Interviewer: What is the target, and where is the site?

Designer: It is a DUF4398 domain-containing protein from Ignatzschineria cameli, possibly just one domain of it. The site is a helical surface rich in charged side chains, with a small nonpolar patch. All structures and binding outcomes here are computed rather than measured.

Interviewer: The target sequence is: MGIALLLIVACSPKDEEYYFKNLDIAADKASSCDQALIKAATINDEKTLLKLKEDQECQAAFNALRKQSQLERDRERAEEERQRAIEQAAREQEISDLKKSISQSLSGKNW

The starting antibody Fv is: VH: EVQLQQSGAELVKAGASVKLSCPASGLSLRYHYIHWVKQRPEQGLEWIGRIKALSGKTKFDPKFQGKATITADTSSNTAYLQLSSLTSEDTAVYYCARDNKGALSYWGQGTTLTVSS VL: DIQMTQSSSSFSVSLGDRVTITCKATEDIKNEVAWYQQKPGSAPRLLISGASTLQTGVPSRFSGSGSGKDYTLSITSLQTEDVATYYCQQGFITRLTFGGGTKLEIK

In silico complex, binder last:
């Protein structure tokens, strides 16, 4: 009797899209991958280092976190640009208001 | 179970400094932002700032610039909040929380800080 | 700087009520809103993220909606355990800001 334990299905690698939708899980996976890489490097286990560098789930988790970090940097840059634009518009309005006030004062003179 | 188990209550004199700790268990802080939130008695929630634990990069609410310092130690899986030049306005509960895409999904139980004159 | 305003600081409610709590941002925050429940003596609990995404373990009687500057948290068929203070929070910019809170009280 072949009880299909479904180990193949249960062991299917998680991909980058999965990790990007589940960043908490990606971070935990990446941390475990880092620990394994450090351990293998410490004992000069070159075979394990090569396997880990090619591990599909480790790469997927790292790629998802890298993508998230790039999006965060892009958002920060956009946020800074937005803030500068708001400050510039406020300064331009203050200058415009001052020019109107001066013009009104000059118009009240005997000319 | 995922826990941010904050340090116990603190009673500190005005003018002093205090360092509150947020050790985590059941989750890694390494690739996360950790936030600190202040809540005065019978008041709402105030965001203090955040740190990206791995890089140490911080951002603060301007109200807390110069008042608060946030650090993290990924080897001990702990984040810290230091408050300087304490006054009665610093009497509050301080929460640490872990970020998930701009929402705070895991919260510590809070540390009560009381500043005495 | 984005301010979040919850217009009501408290509601008197009855068990079984539908309760709607509103939150207004000073600018469009692109649905980057979270809702929290806080009971006395406890930390806040995340209920809703992204304006409408219900968190795991939160009862389905909670829902979130809205867009632009205006967001709502709804509770259908209020239960005794839902009596708490509710906060909205924007995550659109790095500086997080919270609403002032809305406390539900039983009539």

How do we tell their residues apart?

Designer: H: and L: mark the binder's heavy and light chains, and target residues have no prefix. Numbering is sequential along each chain.

Interviewer: The first mutant combines H:R30K, H:Y31R, H:H32Y and L:E27N. H:Arg30 and H:Tyr31 bond to Asp34, H:Tyr31 also lies against Ala27, Ala30 and Leu65, H:His32 meets Asp24 and Ala27, and L:Glu27 pairs with Arg82. Would ordering it give me a better binder?

Designer: No, a far worse one is predicted, with no reliable placement on the target. Arginine may suit the nonpolar patch poorly, but no single substitution can be blamed.

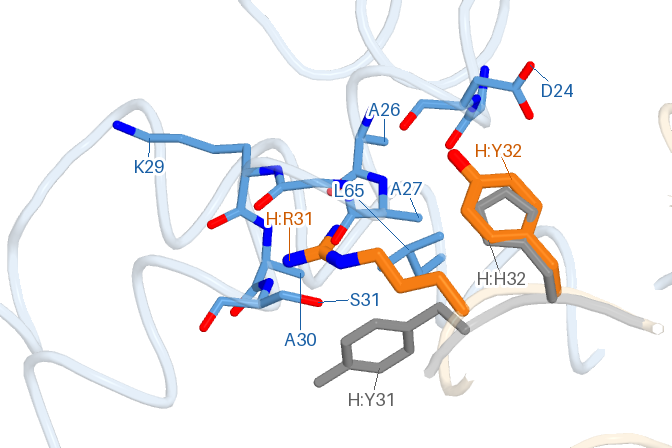
H:Y31R and H:H32Y are laid onto the earlier pose near Ala27, Ala30 and Leu65, with old side chains gray, new ones orange and target residues blue. Here and below, any dashes link polar atoms that lie close in one sampled model; only those that persist from model to model count as bonds in the text.

Interviewer: L:Glu32 only grazes Arg75. Is binding preserved, improved or reduced following L:E32Y?

Designer: Greatly reduced, in the prediction, and no convincing complex emerges. Perhaps this design benefits from a negative charge near Arg75, though so faint a contact explains little.

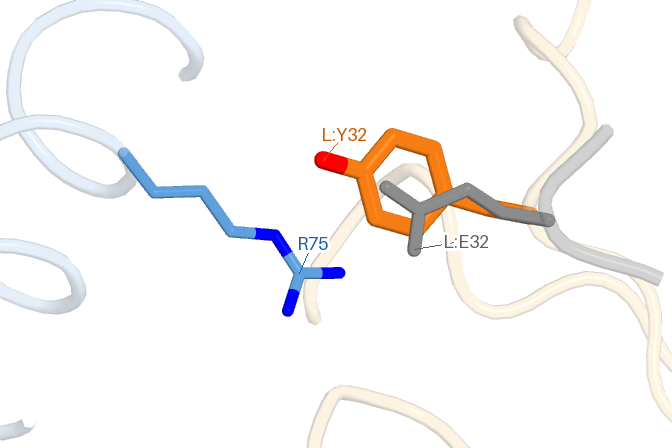
L:E32Y is shown beside target Arg75.

Interviewer: H:Lys57 forms a salt bridge with Glu76. Is the H:K57S mutant a stronger binder than the start?

Designer: No, it is predicted to be far weaker, and its position is uncertain. Serine is short and neutral, so losing the charge pair is the likely cost.

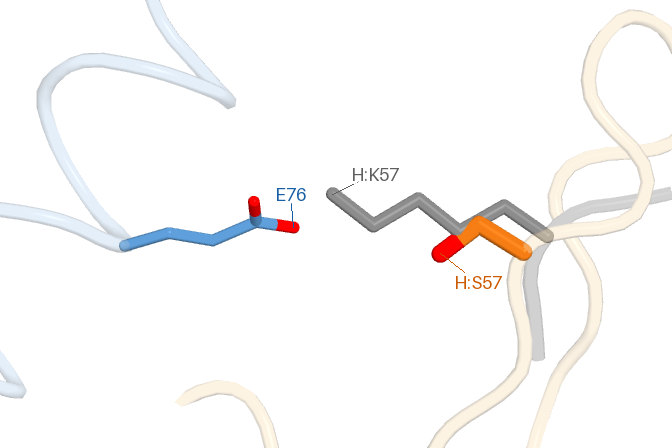
H:K57S is shown beside target Glu76.

Interviewer: Take H:S28R, L:E32F, L:G91R and L:T94P. H:Ser28 hydrogen-bonds to Ser31, L:Glu32 and L:Gly91 brush Arg75, and L:Thr94 bonds to Glu79 through backbone and side chain. Does the set improve complementarity?

Designer: No, modelled binding worsens sharply, leaving no trustworthy pose. Proline cannot donate a backbone hydrogen bond, and arginine near Arg75 may be repelled, so either could contribute.

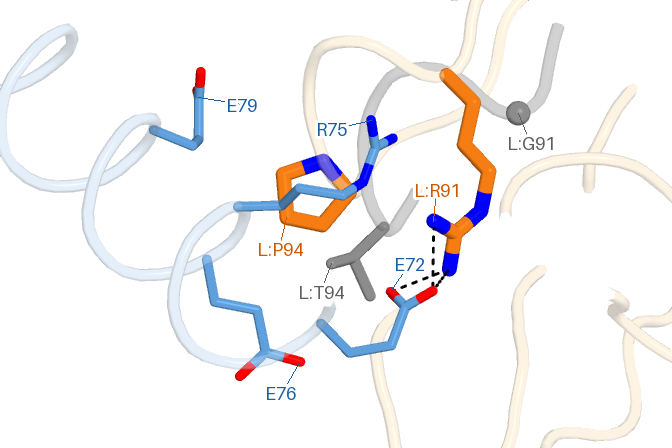
L:T94P and L:G91R appear with target Glu72, Arg75, Glu76 and Glu79.

Interviewer: What about H:H32F, H:Y33S and L:E32Y? H:His32 rests against Asp24 and Ala27, H:Tyr33 touches and hydrogen-bonds to Glu72, and L:Glu32 skims Arg75. Would I get a better binder?

Designer: Yes, a better one is predicted, and all three carry forward. The pose shifts: H:Phe32 contacts Leu23 and Ala27, H:Ser33 bonds to Glu72, and L:Tyr32 grazes Leu71. H:Lys52 switches from Glu72 to Glu76, H:Lys59 pairs with Glu79, and H:Asp99 approaches the like-charged Glu72, while H:Ser28 and H:Arg30 lose their bonds. Since L:E32Y alone does badly, the heavy-chain pair probably changes its setting or outweighs its cost.

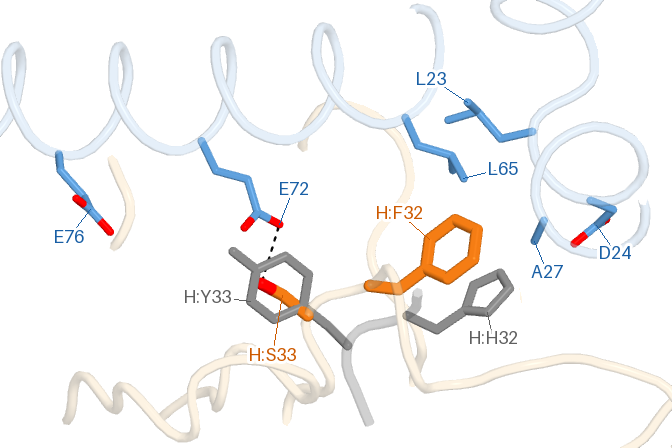
H:H32F and H:Y33S appear with target Leu23, Ala27 and Glu72.

Interviewer: Now H:Ser33 bonds to Glu72, L:Tyr32 grazes Leu71, and L:Thr94 lightly touches Glu72, Arg75, Glu76 and Glu79. How does binding fare following H:S33N, L:Y32G and L:T94H?

Designer: Predicted binding is greatly reduced. With no dependable structure, I can only suggest that the larger asparagine and histidine fit poorly, or that glycine loosens its loop.

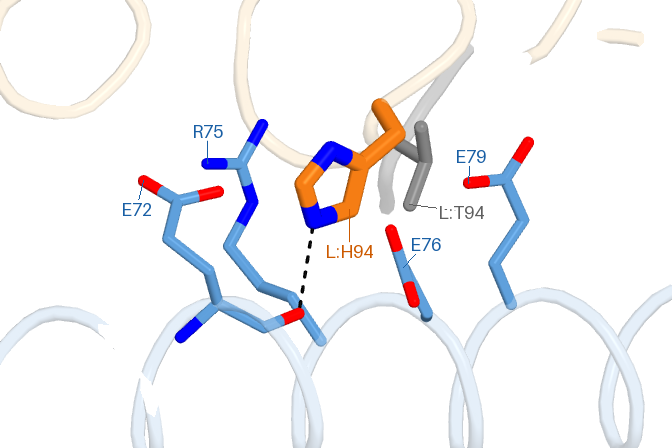
L:T94H is shown with target Glu72, Arg75, Glu76 and Glu79.

Interviewer: H:Phe32 sits against Leu23 and Ala27. Is the H:F32I mutant stronger than the best design so far?

Designer: No, it is computed to be weaker. Isoleucine scarcely reaches Ala27, and the binder shifts, gaining contacts through H:Leu27 and H:Ser28 but losing bonds to Glu72 and Glu79. A shorter, branched side chain probably cannot span the patch as the ring does.

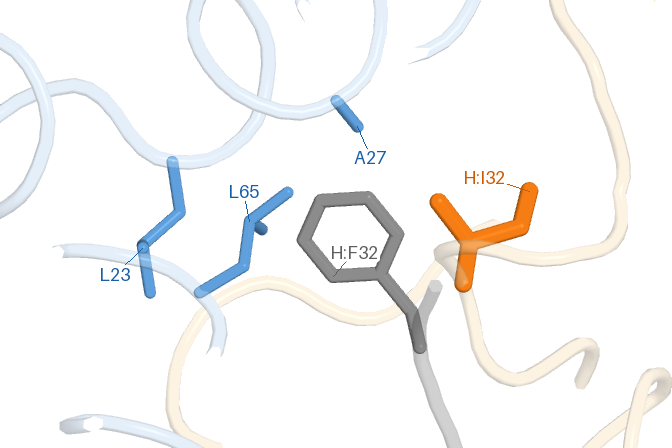
H:F32I is shown with target Leu23, Ala27 and Leu65.

Interviewer: L:Phe92, in the third light-chain loop, leans on Ala78. Does L:F92Y improve the fit?

Designer: Yes, predicted binding improves, and the substitution is kept. Tyrosine leans on Ala78 too, so the contacts don't explain the gain. Its hydroxyl may suit the polar surroundings.

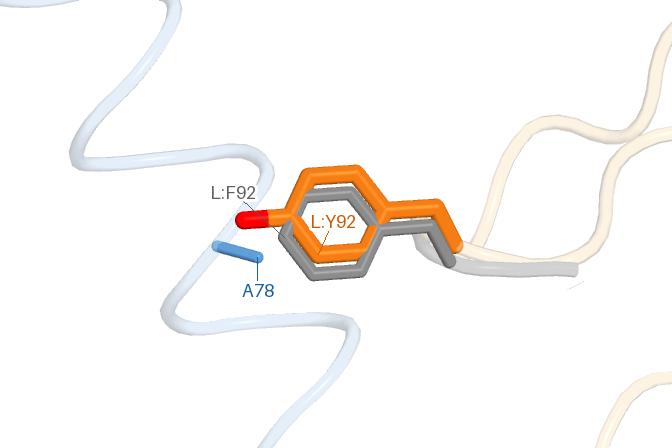
L:F92Y is shown beside target Ala78.

Interviewer: H:Ser28 now brushes Ala27, H:Arg30 has no lasting contact, and the L:Gly91 backbone bonds to Arg75. Would ordering H:S28N, H:R30Y and L:G91S get me a better binder?

Designer: No, an equivalent one is expected, so the mutant is not kept. H:Asn28 settles against Ala27 and H:Phe32 reaches Gln68, but L:Ser91 only skims Arg75 and H:Tyr30 stays unengaged. Gains and losses may cancel.

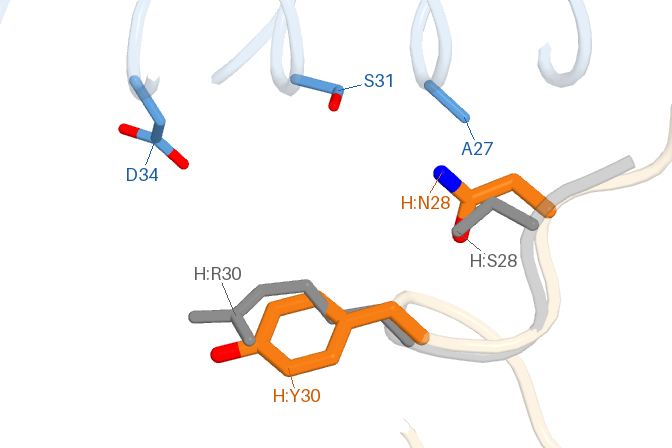
H:S28N and H:R30Y appear with target Ala27, Ser31 and Asp34.

Interviewer: Consider H:S33G, H:R98M, L:G91P and L:Y92W. H:Ser33 bonds to Glu72, H:Arg98 pairs with Asp24, L:Gly91 bonds to Arg75, and L:Tyr92 contacts Ala78. Is binding preserved, improved or reduced?

Designer: Much reduced, by the prediction. Both heavy-chain positions disengage, both light-chain positions merely graze Arg75, and H:Lys59 and H:Asp99 lose salt bridges. New contacts from L:Ile93 to Arg82 and L:Thr94 to Glu79 apparently cannot replace so much polar pairing.

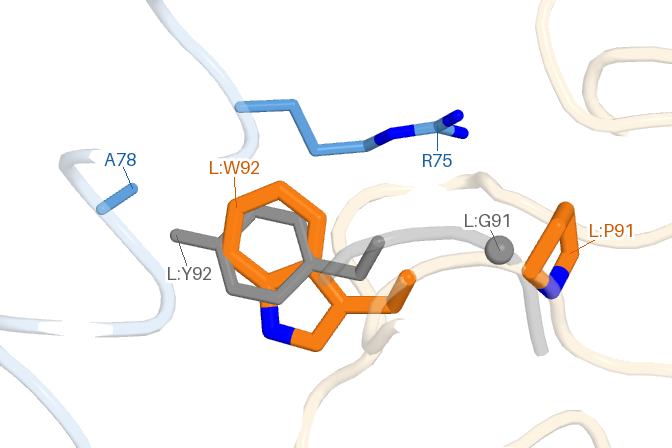
L:Y92W and L:G91P appear with target Arg75 and Ala78.

Interviewer: Next come H:S28N, H:I34V, H:A53M and L:G91S. H:Ser28 brushes Ala27, H:Ile34 and H:Ala53 make no consistent contact, and the L:Gly91 backbone bonds to Arg75. Is this mutant stronger?

Designer: Yes, it is predicted to be stronger and becomes the best design so far. H:Asn28 nestles against Ala27, bonding to its backbone and to Ser31, and L:Ser91 keeps the backbone bond. L:Tyr32 and L:Tyr92 engage Arg75 and H:Lys101 meets Gln68, though H:Ser33, H:Lys59 and H:Asp99 lose bonds. H:Val34 and H:Met53 stay off the target. Since H:S28N and L:G91S bring no gain alongside H:R30Y, these two may help indirectly, or keeping H:Arg30 may matter.

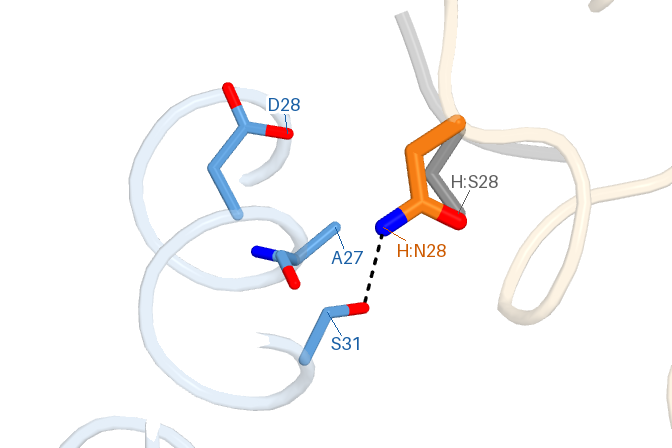
H:S28N is shown with target Ala27, Asp28 and Ser31.

Interviewer: H:Asn28 holds Ala27 and Ser31, H:Phe32 covers Leu23 and Ala27, and L:Ile93 rests on Glu79, which L:Arg95 brushes. Do H:N28H, H:F32W, L:I93A and L:R95K improve complementarity?

Designer: No, computed binding worsens greatly. H:His28 bonds to Asp28 instead, H:Trp32 spreads onto Asp24, L:Ala93 hardly reaches Glu79, and L:Lys95 has no stable contact. Losing the asparagine's bonds and the isoleucine's bulk may outweigh the larger ring's extra contact.

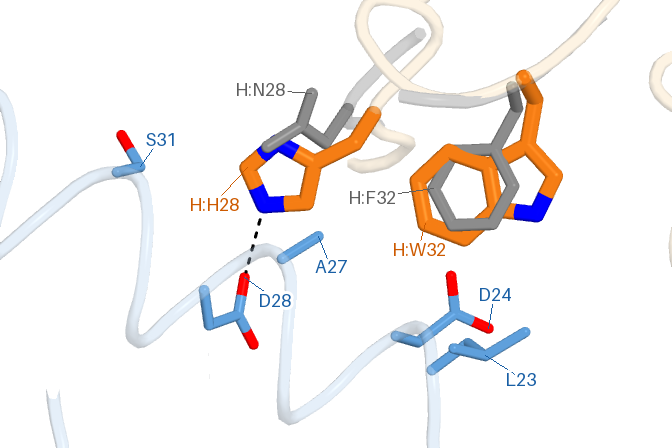
H:N28H and H:F32W appear with target Leu23, Asp24, Ala27, Asp28 and Ser31.

Interviewer: H:Arg98 pairs with Asp24, H:Asn100 skims Leu23 and Asp24, L:Ser91 bonds to Arg75, and L:Thr94 bonds to Glu79. Would H:R98Y, H:N100Q, L:S91R and L:T94I give me a better binder?

Designer: No, a worse one is expected. H:Gln100 gains packing with Leu23, and L:Ile94 with Glu76 and Glu79, retaining only the backbone bond. But H:Tyr98 just grazes Asp24, and L:Arg91 sits near the like-charged Arg75. Poorer charge matching is a plausible cause.

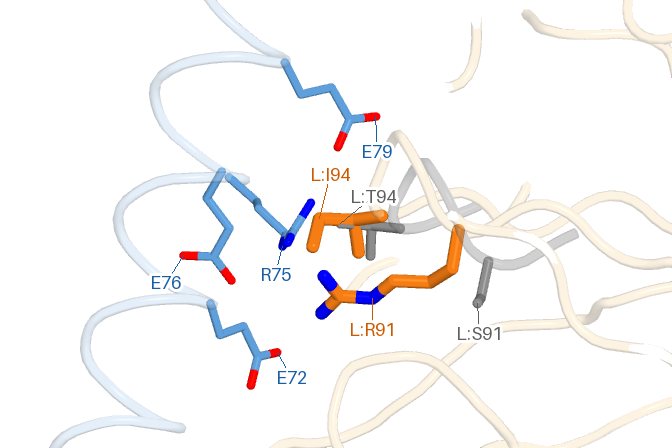
L:T94I and L:S91R appear with target Glu72, Arg75, Glu76 and Glu79.

Interviewer: What happens to binding with H:R98Y alone, replacing the arginine that bridges to Asp24?

Designer: Modelled binding is reduced. Tyrosine makes only glancing contact with Asp24, H:Tyr106 loses its bond there, and H:Asn28 releases Ala27, although L:Tyr32 gains a bond to Arg75. The salt bridge probably steadies neighbouring contacts too.

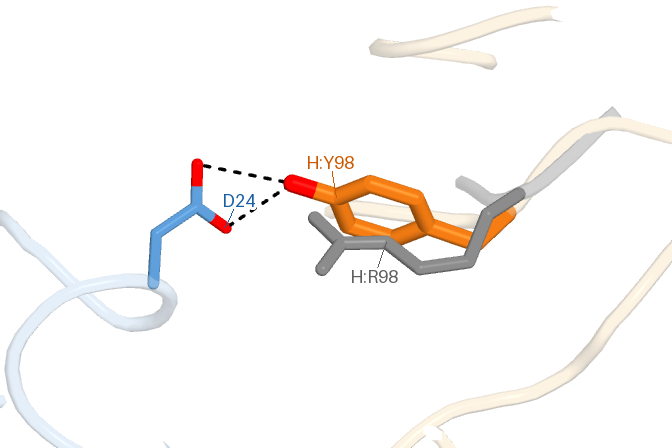
H:R98Y is shown beside target Asp24.

Interviewer: H:Asn28 bonds to Ala27 and Ser31, L:Tyr32 lies against Arg75, and L:Thr94 bonds to Glu79. Is the mutant with H:N28W, L:Y32W and L:T94N stronger than the best design so far?

Designer: No, it is predicted to be far weaker. H:Trp28 touches Ala27 and Ser31 without bonding, L:Trp32 stays on Arg75, and L:Asn94 trades the Glu79 bonds for contact with Glu76. L:Tyr92 also loses its bond to Arg75. The missing hydrogen bonds likely cost more than a new salt bridge from L:Arg95 to Glu79 returns.

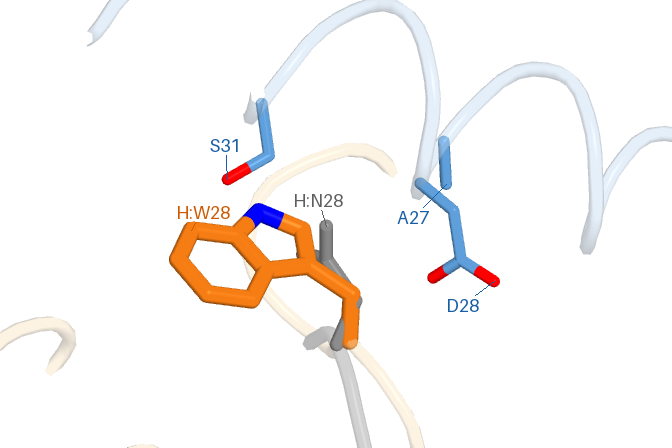
H:N28W is shown with target Ala27, Asp28 and Ser31.

Interviewer: Which design is best overall?

Designer: The one carrying H:S28N, H:H32F, H:Y33S, H:I34V, H:A53M, L:E32Y, L:G91S and L:F92Y. It is predicted to bind far better than the start, with moderate confidence in its interface.

Its sequence is: VH: EVQLQQSGAELVKAGASVKLSCPASGLNLRYFSVHWVKQRPEQGLEWIGRIKMLSGKTKFDPKFQGKATITADTSSNTAYLQLSSLTSEDTAVYYCARDNKGALSYWGQGTTLTVSS VL: DIQMTQSSSSFSVSLGDRVTITCKATEDIKNYVAWYQQKPGSAPRLLISGASTLQTGVPSRFSGSGSGKDYTLSITSLQTEDVATYYCQQSYITRLTFGGGTKLEIK

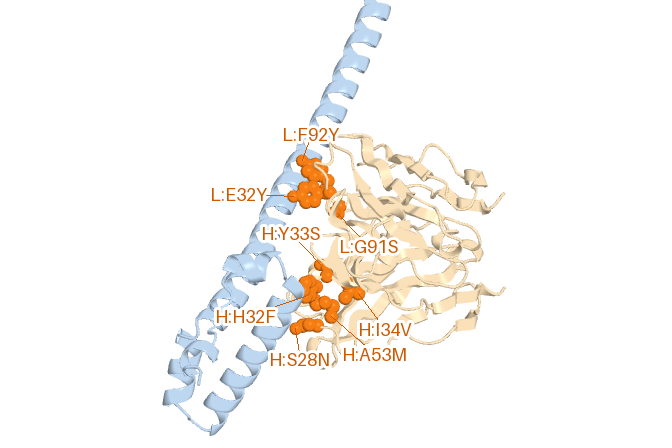
The whole final complex shows the target in pale blue and the binder in pale orange, with side chains that differ from the start as orange spheres.

Interviewer: So what does this target want from a binder?

Designer: The predictions favor aromatic rings on the nonpolar patch, with H:Tyr31 over Ala27, Ala30 and Leu65 and H:Phe32 over Leu23 and Ala27. Across the site they favor opposite charges: H:Arg98 for Asp24, H:Arg50 and H:Lys52 for Glu76, and L:Glu27 for Arg82. They also favor compact hydrogen bonders, H:Asn28 at Ala27 and Ser31 and L:Thr94 at Glu79, with L:Ile93 packing alongside. Arg75 is met by the L:Tyr32 ring and the backbones of L:Ser91 and L:Tyr92, where tyrosine outperforms phenylalanine.

Single substitutions argue against H:K57S, H:R98Y, H:F32I, and L:E32Y without its accompanying heavy-chain changes. Less certainly, since the evidence comes from combinations, the predictions disfavor bulky residues in place of H:Asn28, arginine or proline in place of L:Ser91, and replacing L:Thr94.